Student: The target is an AbrB/MazE/SpoVT family DNA-binding domain-containing protein from Romboutsia.

Target sequence: MKIDSIKISKALERTQINLEKMINDSSKVNECIKVIKKIWDDLETILFYIDVKNLEQDKFDAFTNVMSCFEDIVDNLENNYFNRYMKEFYDSINVFNSVFKQEYNSFVDERKAKIAFNKSGGTAKGTAITNRVTIPTSWIKELGINQENREVKLTLKDNKITVEKIK

Starting nanobody: EVQLVESGGGQVETGGSLRLSCQASGSLEGVAVLAWFRQRPGKEREFVATIFRLFGTITYGSSVKGRFTISRDNAKSTVYLQMNSLKPEDTAVYYCYARKSNVISWGQGTQVTVSS

All structures and binding effects here are computed predictions, not measurements.

Numbering each chain sequentially, the first step changes the binder's Phe52 to Ala, Thr59 to Arg and Arg99 to Leu. What happens?

Tutor: The design ranks far worse than the start, which stays our baseline, the best design so far. There, Phe52 in the CDR2 loop lies against the target's Trp40, Leu47 and Met67, and Thr59 also meets Leu47. Arg99 in CDR3 hydrogen-bonds to the target's Asn65 and Asp61 backbone. The variant cannot be placed reliably, so its new contacts are unknown.

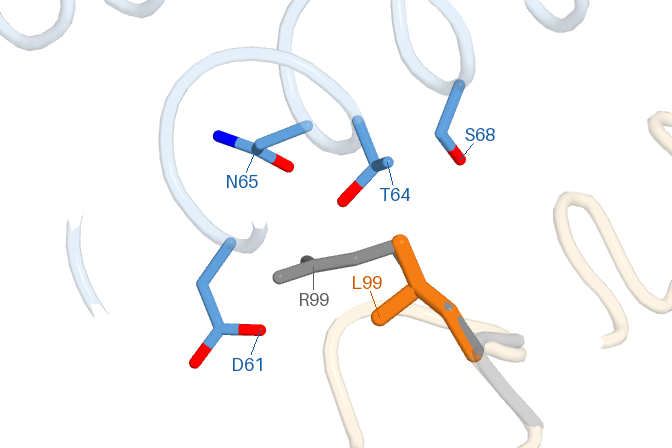
Arg99 to Leu overlaid on the baseline pose, with the old side chain gray, the new one orange, and target residues Asp61, Thr64, Asn65 and Ser68 blue. Throughout, dashed lines are the polar contacts of just the one model drawn; only those that persist from model to model count as bonds in the text.

Student: What about Thr59 to Lys, Tyr97 to Phe and Arg99 to Thr?

Tutor: That scores far below the baseline, with no dependable pose. Tyr97 in CDR3 rests on the target's Phe60 and hydrogen-bonds to its Asp61. Phenylalanine keeps the ring but lacks the hydroxyl, a plausible cost that cannot be separated from the other swaps.

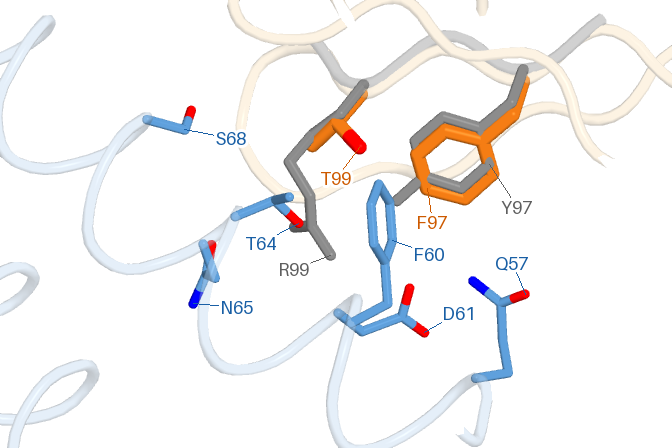
Tyr97 to Phe and Arg99 to Thr, beside target Phe60, Asp61 and Asn65.

Student: Within CDR2, how do Phe52 to Leu, Arg53 to Tyr and Thr57 to Lys fare?

Tutor: The modelled interaction gets much weaker, and its geometry is uncertain. In the baseline, Arg53 forms a salt bridge with target Asp75, while Thr57 hydrogen-bonds to target Trp40 and Glu44. Tyrosine has no charge for that bridge, and lysine is a long replacement for a compact hydroxyl side chain.

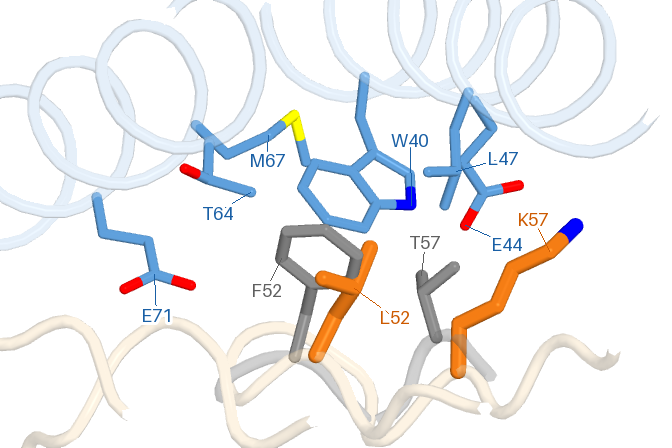
Phe52 to Leu and Thr57 to Lys, near target Trp40, Glu44, Leu47 and Met67.

Student: And Ala32 to Phe, Phe52 to Ile and Phe55 to Ile?

Tutor: They rank far worse. Ala32 in CDR1 sits against target Ser68, where a ring may be too bulky. Phe55 covers target Ile36, Lys37 and Trp40, so the isoleucines replace rings that both touch Trp40. Without a trustworthy pose, crowding and lost packing both remain possible.

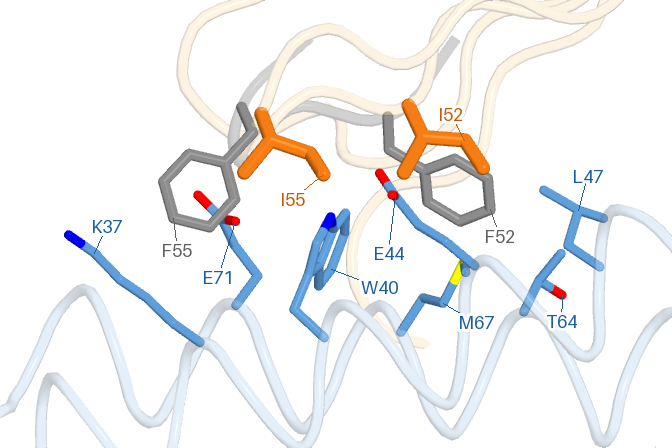
Phe52 to Ile and Phe55 to Ile, with target Lys37, Trp40, Leu47 and Met67.

Student: The next step combines Phe52 to Leu, Arg53 to Tyr and Arg99 to Lys.

Tutor: It scores well below the baseline and has no clear placement. Lysine keeps Arg99's charge but may not reproduce its hydrogen bonds to target Asp61 and Asn65. The other two swaps also appeared together in an earlier losing step, so lysine need not be responsible.

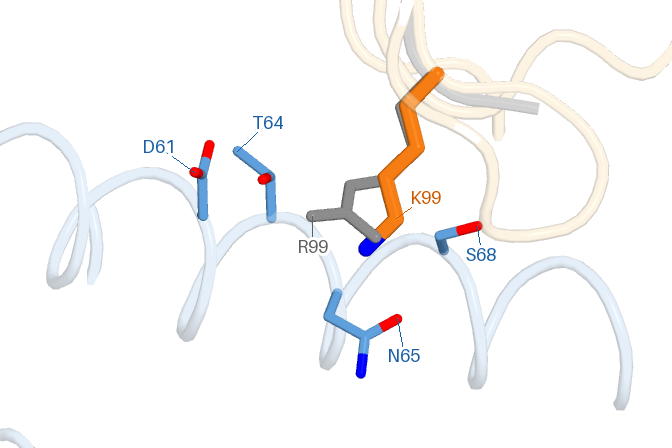
Arg99 to Lys laid onto the baseline pose, near target Asp61 and Asn65.

Student: What comes of Ala32 to Pro, Thr59 to Val and Tyr97 to Phe?

Tutor: A much weaker modelled interaction, with the pose unresolved. Proline could distort CDR1 beside target Ser68, and phenylalanine again removes the hydroxyl that bonds to target Asp61. Valine roughly preserves threonine's shape near target Leu47.

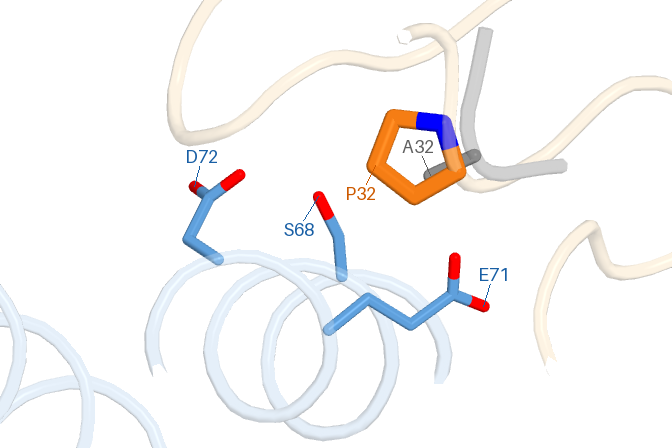
Ala32 to Pro, beside target Ser68, Glu71 and Asp72.

Student: How about Arg53 to Asn, Leu54 to Phe and Thr57 to Ser?

Tutor: This ranks far better, and all three swaps enter the baseline. Phe54 in CDR2 meets the same target residues as leucine, Trp40, Phe70, Glu71 and Val74, and keeps the backbone hydrogen bond to Glu71. Its larger ring may fill that mostly hydrophobic patch better. Asn53 gives up the salt bridge, and Ser57 loses threonine's hydrogen bonds.

The binder also shifts: Phe52 leaves target Trp40 and gains target Val52 and Phe63, while Phe55 now lies on target Trp40, Leu43, Glu44, Leu47 and Met67. No single swap can take the credit.

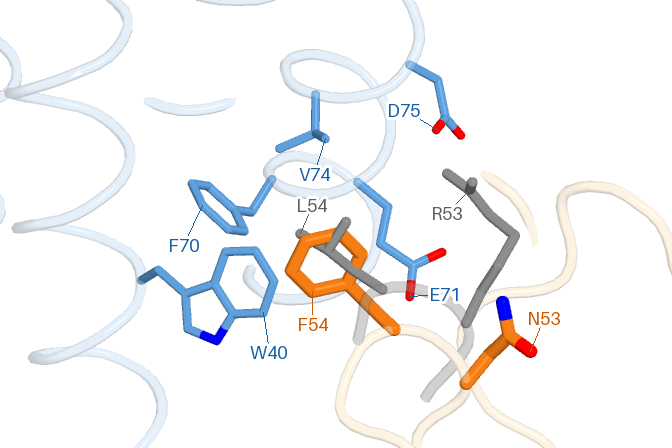
Leu54 to Phe and Arg53 to Asn, with target Trp40, Phe70, Glu71, Val74 and Asp75.

Student: From there, what do Phe55 to Met, Ser57 to Thr and Tyr97 to Arg do?

Tutor: They score far below the new baseline, leaving no reliable pose. Ser57 only grazes target Leu47, but the other swaps remove well-engaged rings. Flexible methionine may cover the target's Trp40 region less well, and arginine may not match Tyr97's fit against target Phe60, Asp61 and Thr64.

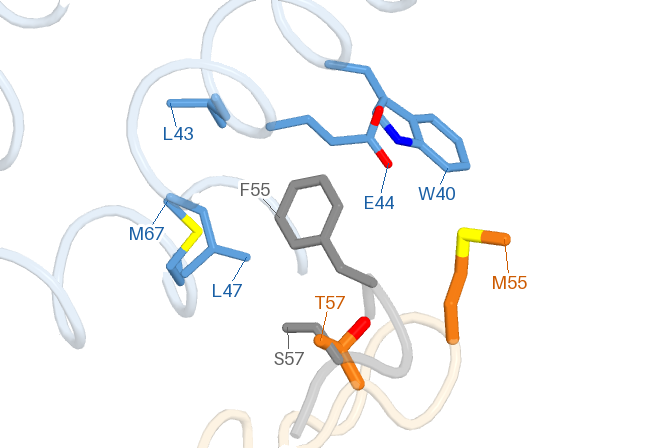
Phe55 to Met and Ser57 to Thr overlaid on the baseline pose, near target Trp40, Leu43 and Leu47.

Student: And Asn53 to Thr, Thr59 to Trp and Arg99 to Tyr?

Tutor: The modelled interaction weakens sharply. In the baseline, Asn53 and Thr59 hardly reach the target, whereas Arg99 hydrogen-bonds to its Thr64 and Asp61 backbone. Two bulky rings may be hard to accommodate, though the prediction is too uncertain to locate them.

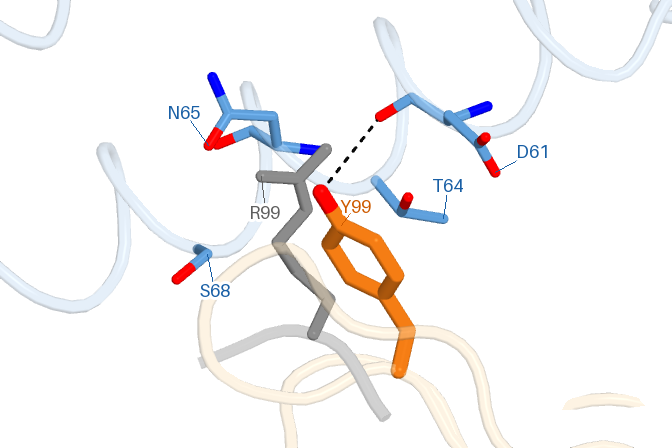
Arg99 to Tyr, beside target Asp61, Thr64, Asn65 and Ser68.

Student: What happens with Asn53 to Arg, Phe54 to Leu and Arg99 to Ala?

Tutor: The variant ranks far worse. Arg53 forms salt bridges with target Glu71 and Asp75, and Leu54 keeps phenylalanine's partners, but Ala99 makes no lasting contact. The pose shifts, taking Phe52 off target Val52 and Phe63 and back to Trp40. The salt bridges apparently cannot offset the rest.

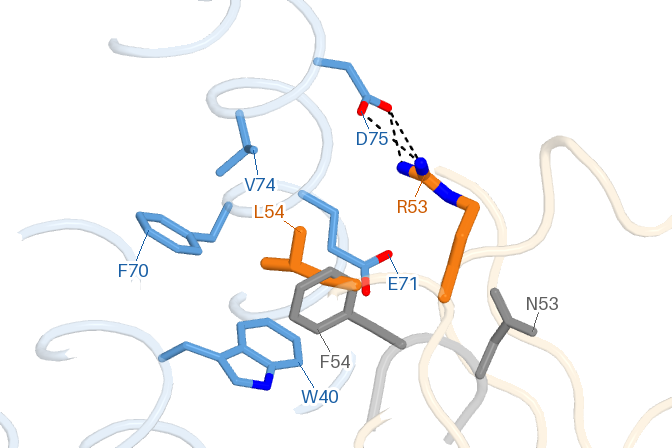
Phe54 to Leu and Asn53 to Arg, with target Trp40, Phe70, Glu71 and Asp75.

Student: Next come Phe52 to Asp, Ser101 to Met and Ile104 to Leu.

Tutor: These score far below the baseline, with no convincing placement. Aspartate puts a charge where Phe52 nestles among the target's Leu47, Val52, Phe63 and Met67, which is probably costly. The CDR3 swaps might also disturb Ser101's backbone hydrogen bond to target Ser68 and Ile104's contact with target Asp61.

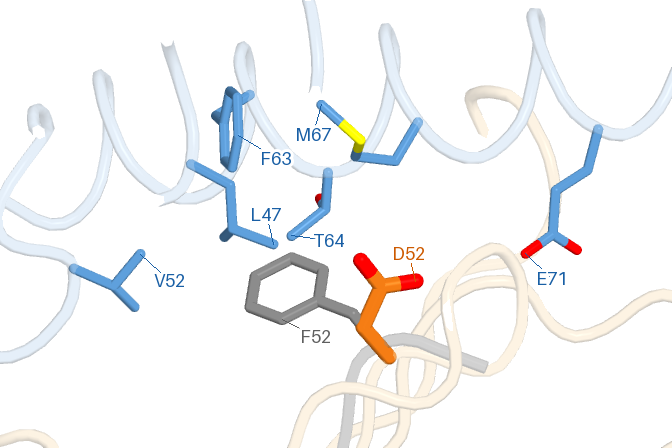
Phe52 to Asp laid onto the baseline pose, among target Leu47, Val52, Phe63 and Met67.

Student: Suppose Asn53 to Arg and Phe54 to Leu come with Arg99 to Gln?

Tutor: The modelled interaction is much weaker than the baseline's. Gln99 hydrogen-bonds to target Thr64 and Asn65, and Arg53 pairs with target Asp75. Yet Phe52 again loses target Val52 and Phe63, and Phe55 loses target Leu43. This suggests that Phe54 helps seat the neighbouring rings.

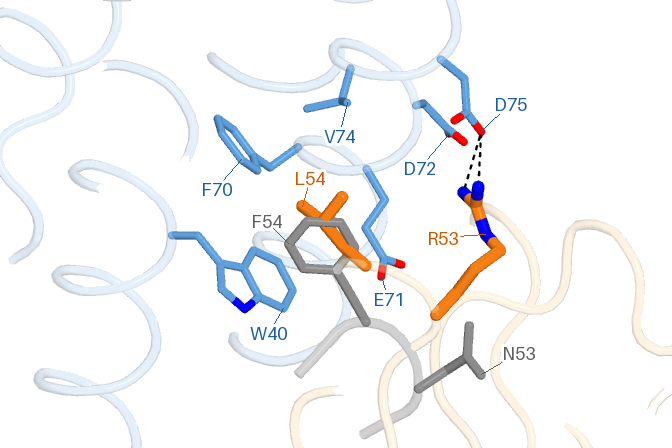
Phe54 to Leu and Asn53 to Arg, near target Trp40, Glu71, Val74 and Asp75.

Student: How do Ser57 to His, Thr59 to Ile and Arg99 to Gln compare?

Tutor: They rank far worse. His57 now leans on target Leu47 and Ile59 on target Val52, where their predecessors made only glancing contacts. Gln99 keeps a hydrogen bond to target Thr64 and trades Asp61 for Asn65. These contacts do not explain so large a drop.

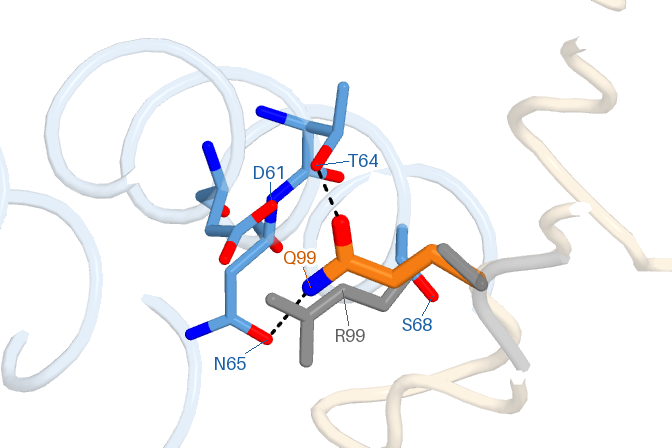
Arg99 to Gln, with target Asp61, Thr64, Asn65 and Ser68.

Student: What about Phe52 to Tyr, Phe54 to Trp and Arg99 to Leu?

Tutor: That scores far below the baseline, and no pose is credible. Tyrosine brings a hydroxyl into the hydrophobic area around target Phe63, and tryptophan may be too large beside target Trp40 and Phe70. Leucine also cannot make Arg99's side-chain hydrogen bonds.

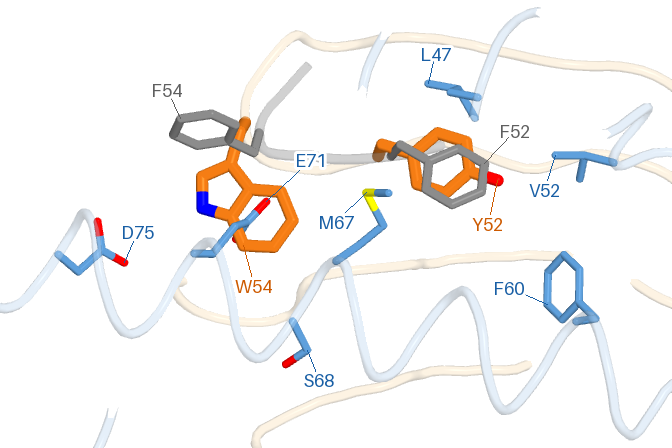
Phe52 to Tyr and Phe54 to Trp overlaid on the baseline pose, near target Leu47, Val52, Met67 and Glu71.

Student: And Asn53 to Arg, Gly56 to Lys and Arg99 to Val?

Tutor: The modelled interaction gets stronger, making this the baseline. Arg53 forms salt bridges with target Glu71 and Asp75, this time with Phe54 retained. Val99 simply rests on target Thr64, so Arg99's hydrogen bonds appear dispensable here. Nearby, binder Asn102 gains a backbone hydrogen bond to target Ser68 and touches Cys69, perhaps because valine lets CDR3 settle closer. Lys56 in CDR2 has no consistent target contact, and its contribution is unclear.

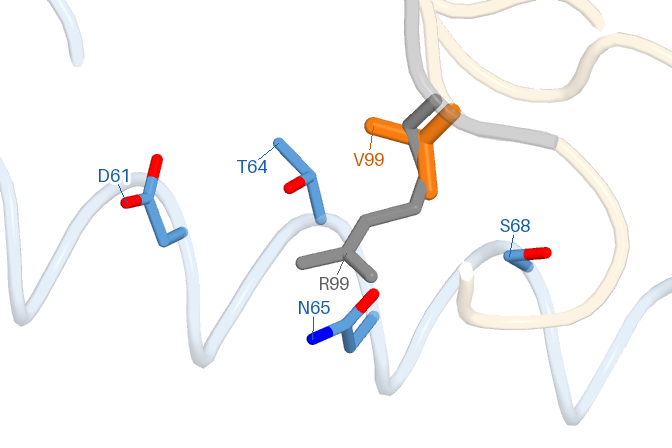
Arg99 to Val, beside target Asp61, Thr64, Asn65 and Ser68.

Student: What follows from Phe54 to Leu, Tyr97 to Lys and Ile104 to Val?

Tutor: The design ranks far worse and cannot be positioned with confidence. It loses the rings facing target Phe70 and Phe60, and shortens the side chain touching target Asp61 and Asn65. Poorer packing across both loops is a reasonable guess.

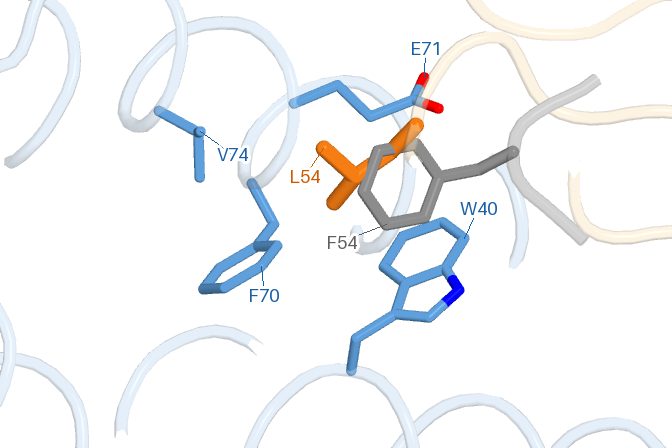
Phe54 to Leu, among target Trp40, Phe70, Glu71 and Val74.

Student: How about Phe52 to Leu, Arg53 to Gln and Tyr97 to Phe?

Tutor: They score far below the baseline, with an uncertain pose. Leucine offers less surface to target Phe63 and Met67, glutamine cannot form the salt bridges, and phenylalanine lacks the hydroxyl for target Asp61 and Thr64. Any of these could contribute.

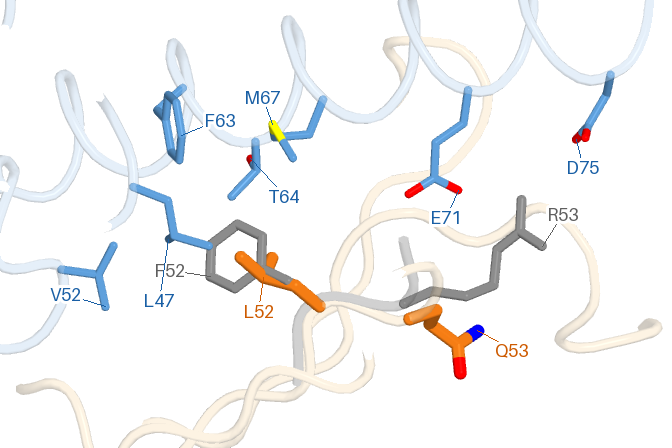
Phe52 to Leu and Arg53 to Gln laid onto the baseline pose, near target Phe63, Met67, Glu71 and Asp75.

Student: Which design is best overall?

Tutor: The current baseline, which ranks far better than the start and has a confidently predicted interface. It carries Leu54 to Phe, Gly56 to Lys, Thr57 to Ser and Arg99 to Val, with Arg53 restored.

Final sequence: EVQLVESGGGQVETGGSLRLSCQASGSLEGVAVLAWFRQRPGKEREFVATIFRFFKSITYGSSVKGRFTISRDNAKSTVYLQMNSLKPEDTAVYYCYAVKSNVISWGQGTQVTVSS

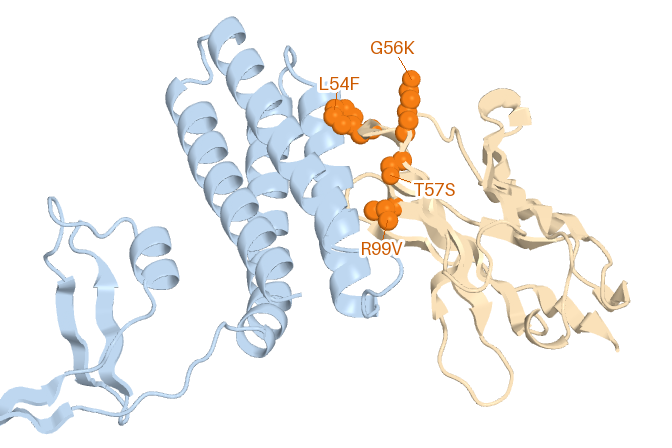
The whole final complex, with the target pale blue, the binder pale orange, and side chains that differ from the start as orange spheres.

Student: So what does this target want from a binder?

Tutor: The predictions favor phenylalanines at binder positions 52, 54 and 55, covering the target's hydrophobic helical surface around Trp40, Leu47, Phe63, Met67 and Phe70. Beside them, Arg53 suits the target's acidic Glu71 and Asp75, though it does not rescue the variants that give up Phe54.

In CDR3, they favor Tyr97, with its ring on target Phe60 and its hydroxyl toward Asp61 and Thr64. Compact Val99 fits the best design, although other replacements there appear only in losing combinations. Framework residues Phe37, Phe47 and Trp106, never varied, add packing around target Gln57 and Phe60.

The predictions discourage replacing Phe52, Phe55 or Tyr97, even with similar side chains, or making Phe54 smaller or larger. Because every step combines swaps, these preferences are inferences, but they point to preserving the aromatic fit before adding polar contacts.